Interviewer: What surface does this 83-residue minibinder cover on its target, a bacterial intradiol ring-cleavage dioxygenase?

The target sequence is MSGSVVNALTLSGINRSDIRASVGSASATAPGLPVQLTITLVNSGAGCTPMAGYVIYLWHCTRDGLYSLYSSGVTAQNYLRGIQVTNASGQVTFTTIFPGCYSGRMPHIHVEVYPSLSSATSYANKIKTSQFALDRSICSTVYSTVTGYSASVSNLAAISFATDNVFSDNTSAQLAAQTIALTGDTTNGYTGTVTLGMTL

The starting binder is SLIDFLVKIRNPNITYKAFKYLAKKLTPEELVKFFEEFIEKLKKDSDGDDEDDQFKIVAHESFQHVFEKRFPGVNIPGFYFPI

The two are predicted to dock like this:
Amino acid sequence: MSGSVVNALTLSGINRSDIRASVGSASATAPGLPVQLTITLVNSGAGCTPMAGYVIYLWHCTRDGLYSLYSSGVTAQNYLRGIQVTNASGQVTFTTIFPGCYSGRMPHIHVEVYPSLSSATSYANKIKTSQFALDRSICSTVYSTVTGYSASVSNLAAISFATDNVFSDNTSAQLAAQTIALTGDTTNGYTGTVTLGMTL
Amino acid sequence: SLIDFLVKIRNPNITYKAFKYLAKKLTPEELVKFFEEFIEKLKKDSDGDDEDDQFKIVAHESFQHVFEKRFPGVNIPGFYFPI
């Protein structure tokens, strides 16, 4: 892992819905089971009204549990990172892959919210940070069935939502709200929906 | 030191508990300084294998979670958590 923070938010081309390919001078594409994820951002302090015009930064590990920009072997890549601006319904949709499972964590996807595109140039401007969970039994099926996920099998077997240091702090209701509703299969991939609430 | 201990044992659960304990005792600025010193020493002690990379990732995630939970909405200039 490098000794300095890389600012992914300023990468040319990072405002894109399909986050599977690297942008700029990097050119690799992250392999994995396709996932299309729709995130709805709502103001829970104002009756869960949609928050249009906000920026969602999404990122997660490869099918092998590695983070582009930071993990050995993929430091030269910036795939599986992207920003999108919420529409009038408060929604963004990302095309990505199913994340792997590295040792010590349940499978998850990182999310941050920024007030605008101009503010989404420095991580200091984030107004929300969270993580989405994926259903354990779906993860187990993907990892044992889909090519390239085999390292995730033993890592998933060694962790639970109760022992994951991030998710175990959450109530059952909070964890349920953070869990992506996935529909699909190991051949065609998954579509997912999740709602992210915040107060302004 | 506590940092030397945590770098030596490289245990994600013990490290997380140490961050939780310190977050109760320290200001947000002091806690960030502790974490920066921990990460710097961890990088210098690391031989760069896969297990060291995973521990660094989990340590970053654990700290981010502890900090955001204890100090919601607080930003420290010049500090933040990408991975």
């Amino acid at each position: 892992m490098s000794g300095s923070v890389v600012n992914a938010l300023t990468l040319s081309g990072i405002n894109r819905s399909d986050i599977r390919a690297s942008v700029g001078s990097a050119s690799a594409t992250a392999p994995g089971l396709p996932v299309q994820l729709t995130i709805t951002l709502v103001n829970s302090g104002a009756g869960c009204t949609p928050m249009a015009g906000y920026v969602i930064y999404l990122w997660h590990c490869t099918r092998d549990g590695l983070y582009s920009l930071y993990s050995s072997g993929v430091t030269a890549q910036n795939y599986l990172r992207g920003i999108q601006v919420t529409n009038a319904s408060g929604q963004v949709t990302f095309t990505t892959i199913f994340p792997g499972c590295y040792s010590g964590r349940m499978p998850h996807i990182h999310v941050e919210v920024y007030p605008s595109l101009s503010s989404a140039t420095s991580y200091a401007n984030k107004i929300k940070t969270s993580q989405f969970a994926l259903d354990r039994s779906i993860c187990s099926t993907v990892y044992s069935t889909v090519t390239g996920y085999s390292a995730s099998v033993s890592n998933l077997a060694a962790i639970s939502f109760a022992t994951d240091n991030v998710f175990s702090d959450n109530t059952s209701a909070q964890l349920a709200a953070q869990t992506i509703a996935l529909t699909g299969d190991t051949t065609n991939g998954y579509t997912g929906t999740v709602t992210l609430g915040m107060t302004l | 030191s506590l940092i030397d201990f945590l770098v030596k044992i490289r245990n994600p659960n013990i490290t997380y508990k140490a961050f939780k304990y310190l977050a109760k005792k320290l200001t947000p600025e002091e806690l960030v300084k502790f974490f920066e010193e921990f990460i710097e020493k961890l990088k210098k002690d690391s031989d760069g294998d896969d297990e060291d990379d995973q521990f660094k990732i989990v340590a970053h995630e654990s700290f981010q979670h502890v900090f955001e939970k204890r100090f919601p909405g607080v930003n420290i200039p010049g500090f933040y958590f990408p991975i």

Designer: Mostly loops, along with strand and helix residues. The binder's fourth helix lies across target Tyr67, Tyr102 and Arg105, its second helix meets target Asn165 and Asp169, and its tail reaches target Trp59. All structures and binding effects here are computed predictions, not experimental findings.

Interviewer: What does Gln54Met/Phe81Ser do to the strength of the complex?

Designer: It is predicted to weaken it. Binder Met54 still rests against target Tyr102 but loses glutamine's hydrogen bond to the Ser103 backbone. Binder Ser81 gives up a faint touch on target Trp59. Either edit could be responsible.

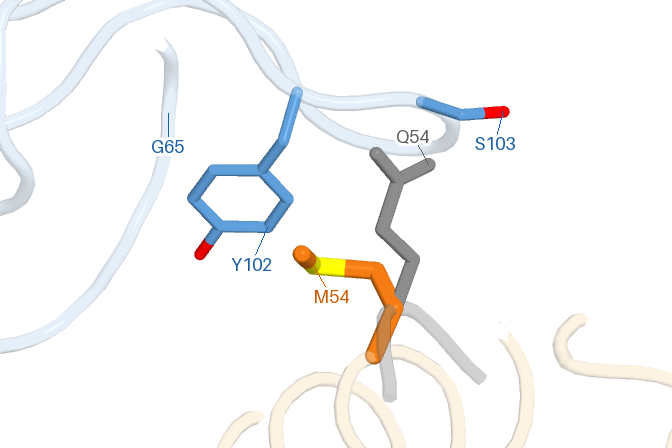
Gln54Met is shown with the old side chain gray, the new one orange, and target Gly65, Tyr102 and Ser103 blue. In every panel, a dashed line is a polar contact in that particular model; the text follows the consensus of the predictions, so the two can differ.

Interviewer: Tighter or looser binding after Asp53Thr/Glu61Thr?

Designer: Far looser, by prediction. Binder Asp53 normally bonds to the backbones of target Met1 and Ser72, while binder Glu61 pairs with target Arg105 and hydrogen-bonds to Tyr67, Tyr102, His108 and His110. Threonine may be too short for that network, but the mutant cannot be placed reliably.

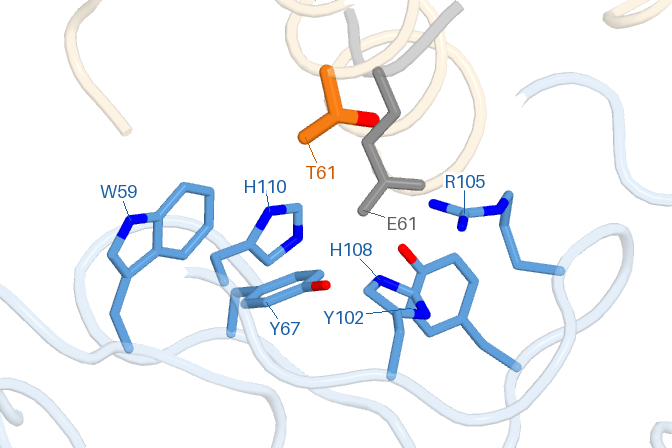
Glu61Thr is shown among target Tyr67, Tyr102, Arg105, His108 and His110.

Interviewer: Would Glu61Tyr outcompete the parent sequence, meaning the best so far?

Designer: Plausibly not; they are modelled as evenly matched, so the start stays. The binder shifts, exchanging glutamate's polar network for tyrosine's contact with target Trp59 and Tyr67. Aromatic packing may offset the loss.

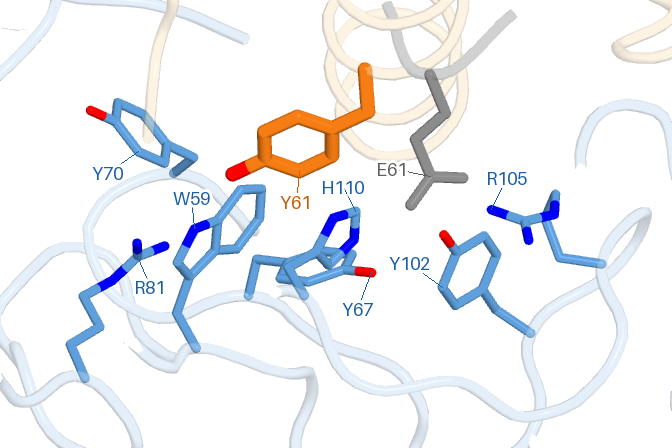
Glu61Tyr is shown near target Trp59, Tyr67, Tyr102 and Arg105.

Interviewer: Is Tyr16Phe likely to harm binding?

Designer: No, a large benefit is predicted, and it joins the parent sequence. In the second helix, tyrosine hydrogen-bonds to target Asp169 and the Asn165 backbone, whereas phenylalanine simply lies against both residues. Perhaps those bonds do not repay the cost of stripping water from the hydroxyl.

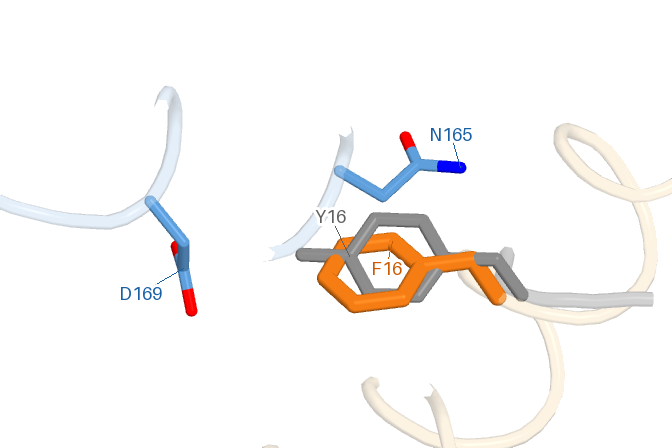
Tyr16Phe is shown beside target Asn165 and Asp169.

Interviewer: Is His65Asn enhancing, neutral or detrimental to affinity?

Designer: Strongly detrimental, as computed. Asparagine at this fourth-helix position still touches target Val166 and bonds to Asp169, but no longer packs against the latter. Contacts with target Met1 also disappear. The larger ring may seat the helix better.

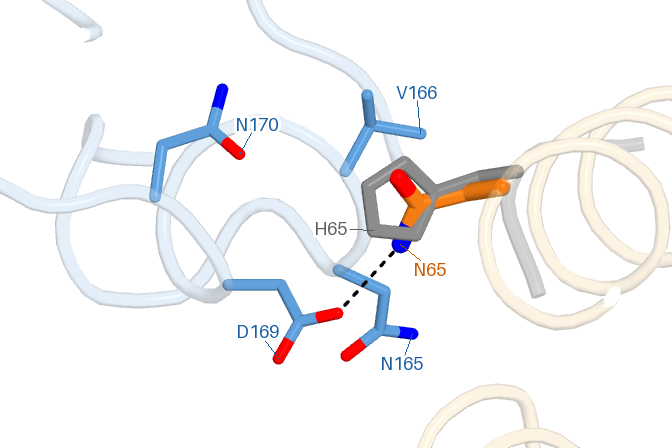
His65Asn is shown with target Val166, Asp169 and Asn170.

Interviewer: Briefly, what is the expected effect of Gln54Asp/Ser62Phe?

Designer: It is expected to enhance binding, and both edits are kept. Binder Asp54 trades contact with target Tyr102 for a hydrogen bond to the Ser103 backbone. Binder Phe62 covers target Arg105, Asn165 and Val166, where serine has no lasting contact. Filling that space plausibly helps, though the edits' contributions cannot be separated.

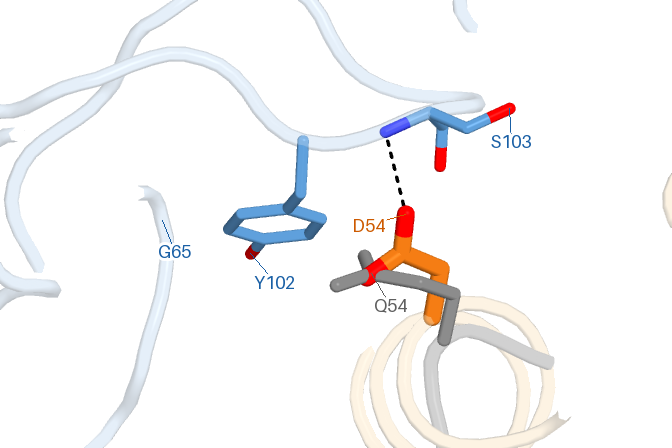
Gln54Asp is shown near target Gly65, Tyr102 and Ser103.

Interviewer: What does Lys20Leu/Phe62Arg do to the complex?

Designer: It weakens it greatly in the prediction. Binder Leu20 cannot keep lysine's salt bridge to target Asp169. Binder Arg62 bonds to target Gly104 and Asn165 but leaves Arg105 and Val166. The lost charge pair and lost packing may both matter.

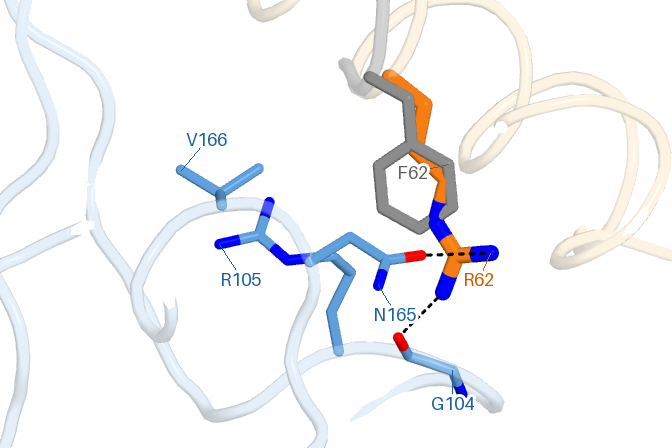
Phe62Arg is shown among target Gly104, Arg105, Asn165 and Val166.

Interviewer: Tighter or looser with Asn75Phe?

Designer: Neither, really, as modelled. This binder loop position stays against target Ala124 but loses its hydrogen bonds to that backbone and to Lys126. New contacts elsewhere with target Tyr70 may compensate.

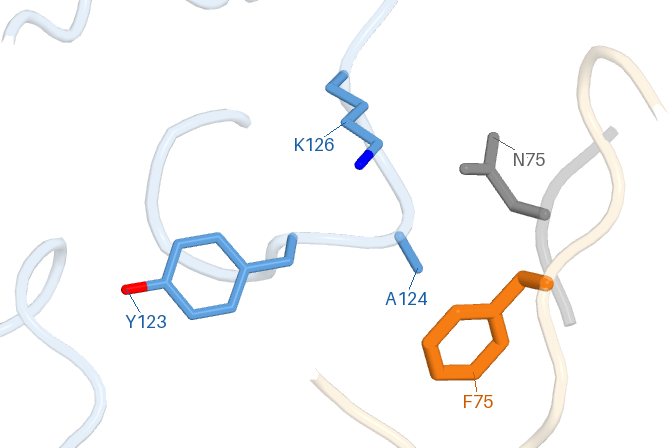
Asn75Phe is shown beside target Tyr123, Ala124 and Lys126.

Interviewer: Would Lys43Glu/Ile83Phe outcompete the parent sequence?

Designer: Plausibly not; the predictions are about level. In the third helix, binder Glu43 loses lysine's bond to the target Gly3 backbone. The binder's terminal Phe83 lies against target Tyr67 and Tyr70, keeping a backbone bond to Trp59 but losing that to Arg81.

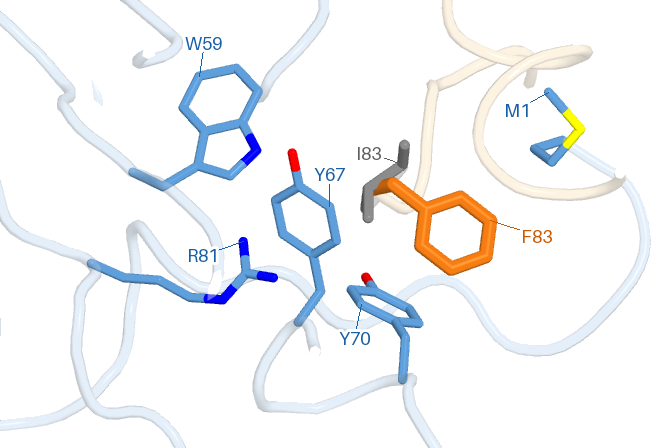
Ile83Phe is shown among target Trp59, Tyr67, Tyr70 and Arg81.

Interviewer: Is Asp50Thr/Ile57Leu likely to be harmful?

Designer: Yes, severe harm is predicted. In the parent sequence, Asp50 touches target Ser72, and Ile57 nestles among target Met1, Tyr67 and Tyr102. Leucine's different branching might fit poorly, but without a trustworthy placement or separate edits, the cause stays open.

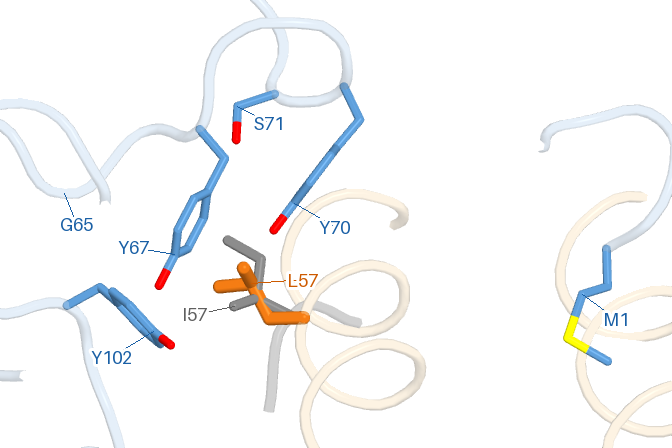
Ile57Leu is shown among target Met1, Tyr67 and Tyr102.

Interviewer: How would you classify the effect of Asp53Glu on affinity?

Designer: Neutral, as computed. The longer side chain only grazes target Ser71 and Ser72, giving up aspartate's bonds to the Met1 and Ser72 backbones. Those bonds therefore seem dispensable.

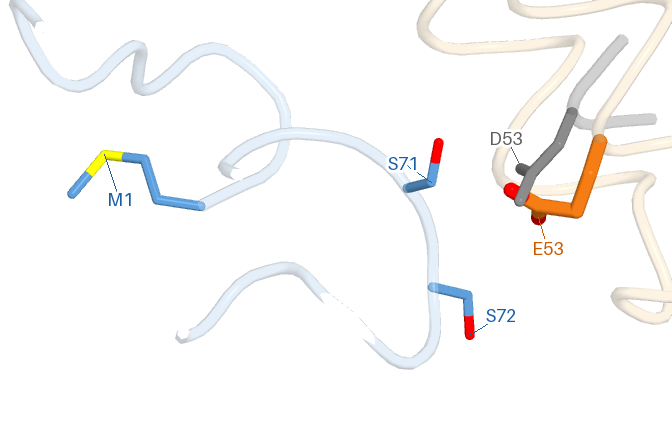
Asp53Glu is shown near target Met1, Ser71 and Ser72.

Interviewer: In short, what should Asp53Glu/Phe62Pro do to binding?

Designer: It is expected to diminish it sharply, and no dependable bound arrangement emerges. Since Asp53Glu alone looks neutral, suspicion falls on the proline. It removes the ring covering target Asn165 and Val166, and its lack of a backbone amide hydrogen could disrupt the binder's fourth helix.

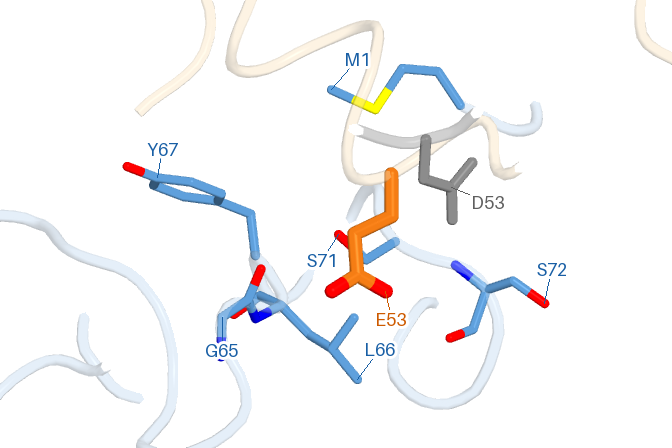
Asp53Glu is shown near target Met1, Ser71 and Ser72, with the mutant laid onto the parent sequence's pose.

Interviewer: What does Pro12Tyr/Lys56Glu do to the strength of the complex?

Designer: It is predicted to strengthen it, and both edits carry forward. Binder Pro12 merely brushes target Asn165, whereas tyrosine reaches from the second helix to lie on target Ser103 and Gly104, hydrogen-bonding to the serine's side chain and backbone. Binder position 56 touches target Met1 either way. The contacts point toward tyrosine, though the charge reversal could contribute.

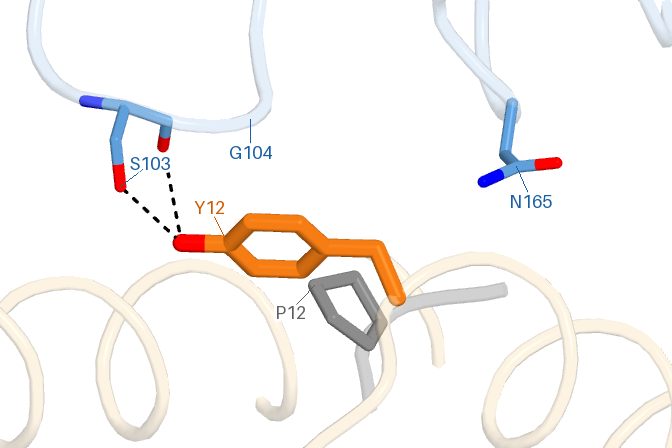
Pro12Tyr is shown with target Ser103, Gly104 and Asn165.

Interviewer: Tighter or looser after Tyr12Thr?

Designer: Much looser, as modelled. Threonine only skims target Asn165, its position loses hold of target Ser103 and Gly104, and the binder shifts. That suggests this site needs tyrosine's reach, which proline also lacks.

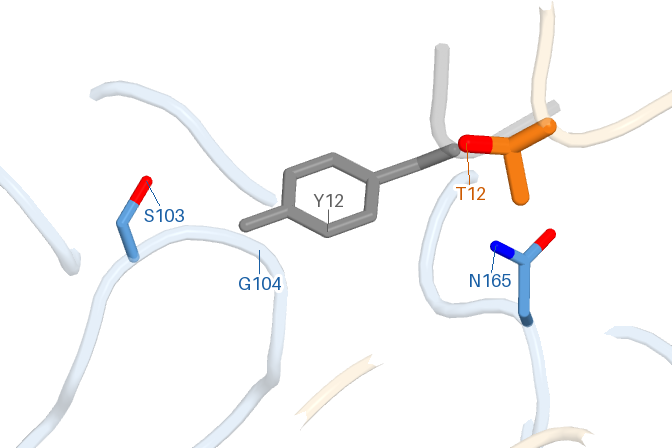
Tyr12Thr is shown with target Ser103, Gly104 and Asn165.

Interviewer: Would Tyr80Lys/Ile83Phe beat the parent sequence to the target?

Designer: Plausibly not; their computed binding is similar. In the binder's tail, Lys80 keeps tyrosine's contacts with target Val5 and Tyr123, perhaps through its hydrocarbon stem. Binder Phe83 preserves packing against target Tyr67 and Tyr70 while again losing the Arg81 bond.

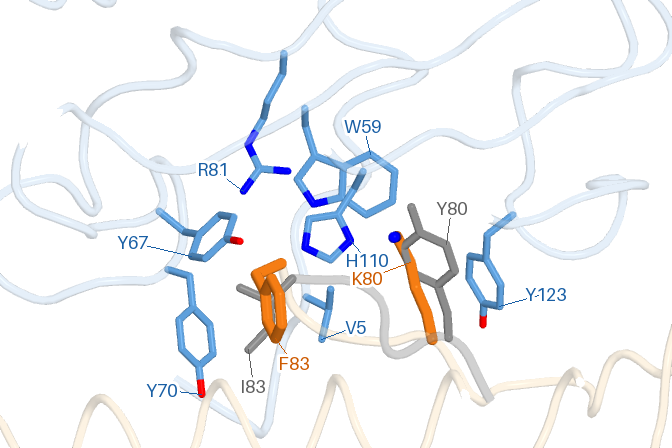
Tyr80Lys and Ile83Phe are shown with target Val5, Trp59, Tyr67, Tyr70 and Tyr123.

Interviewer: Is Lys43Arg likely to hurt binding?

Designer: No, it is predicted to be neutral. Arginine, another long, positive hydrogen-bond donor, reproduces lysine's bonds to the backbones of target Ser2 and Gly3.

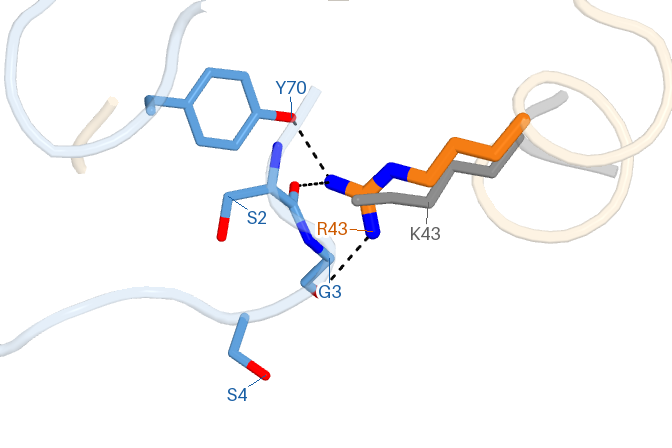
Lys43Arg is shown beside target Ser2, Gly3 and Ser4.

Interviewer: Enhancing, neutral or detrimental for Gln64Met?

Designer: Neutral, by prediction. Glutamine in the fourth helix only grazes target Glu112 and Thr129, and methionine sits just as lightly against target His110, Thr129 and Gln131. Neither appears to contribute much.

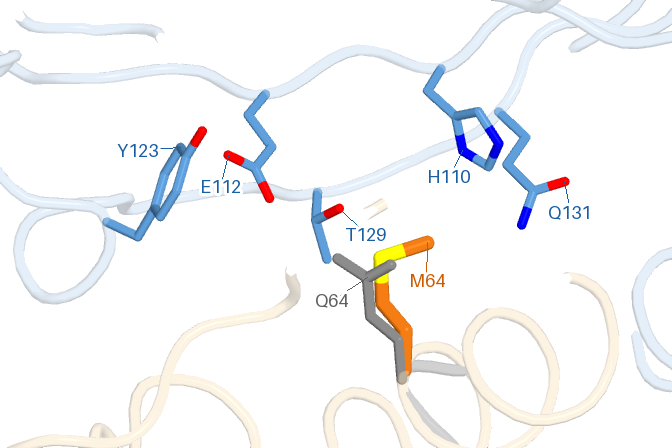
Gln64Met is shown near target His110, Glu112, Thr129 and Gln131.

Interviewer: What is the expected effect of Asp54Ser/Glu61Tyr?

Designer: It is expected to diminish binding greatly. Binder Ser54 loses aspartate's bonds to target Ser103, and binder Tyr12 also loses a bond there. Binder Tyr61 swaps the glutamate network for contacts with target Trp59, Tyr67 and His110. Glu61Tyr alone looks neutral in the starting binder, so either losing Asp54 is costly or this parent sequence accommodates tyrosine less well.

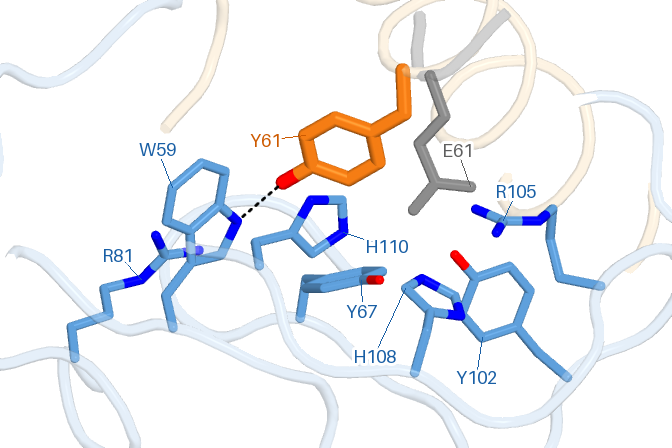
Glu61Tyr is shown among target Trp59, Tyr67, Arg105 and His110.

Interviewer: Which design comes out best overall?

Designer: The one carrying Pro12Tyr/Tyr16Phe/Gln54Asp/Lys56Glu/Ser62Phe. It is predicted to bind far better than the start, with a confidently modelled interface.

Its sequence is SLIDFLVKIRNYNITFKAFKYLAKKLTPEELVKFFEEFIEKLKKDSDGDDEDDDFEIVAHEFFQHVFEKRFPGVNIPGFYFPI

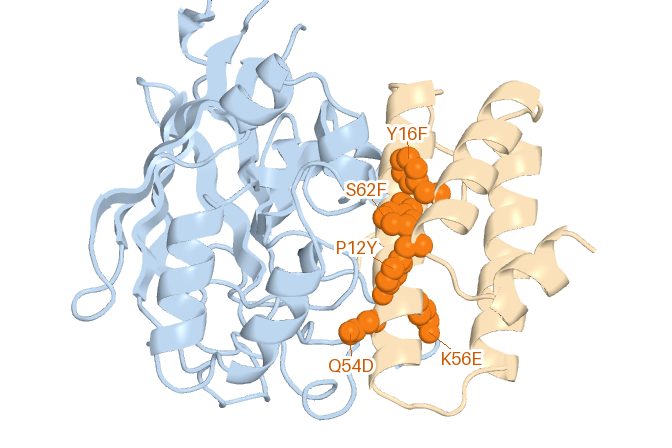
The whole final complex is shown with the target pale blue, the binder pale orange, and side chains that differ from the start as orange spheres.

Interviewer: So what does this target want from a binder?

Designer: The predictions favor aromatic residues on the binder's second helix: Phe16 against target Asn165 and Asp169, and Tyr12 reaching target Ser103. On the fourth helix they favor His65 over asparagine beside target Val166 and Asp169. Single edits support each of these.

With less certainty, because the evidence comes from paired edits, they favor binder Asp54 as a hydrogen-bond acceptor for target Ser103, binder Phe62 over target Val166, binder Ile57 against the target's tyrosines, and a positive binder Lys20 opposite target Asp169. Binder Glu61 suits the polar site around target Arg105, although tyrosine is tolerated in the starting background.

Binder positions 43, 53, 64, 75, 80 and 83 each accept a substitution with little predicted change. The predictions argue against short side chains at 12, proline at 62, and combinations that strip polar contacts from 54 and 61 or remove both the charge at 20 and the ring at 62.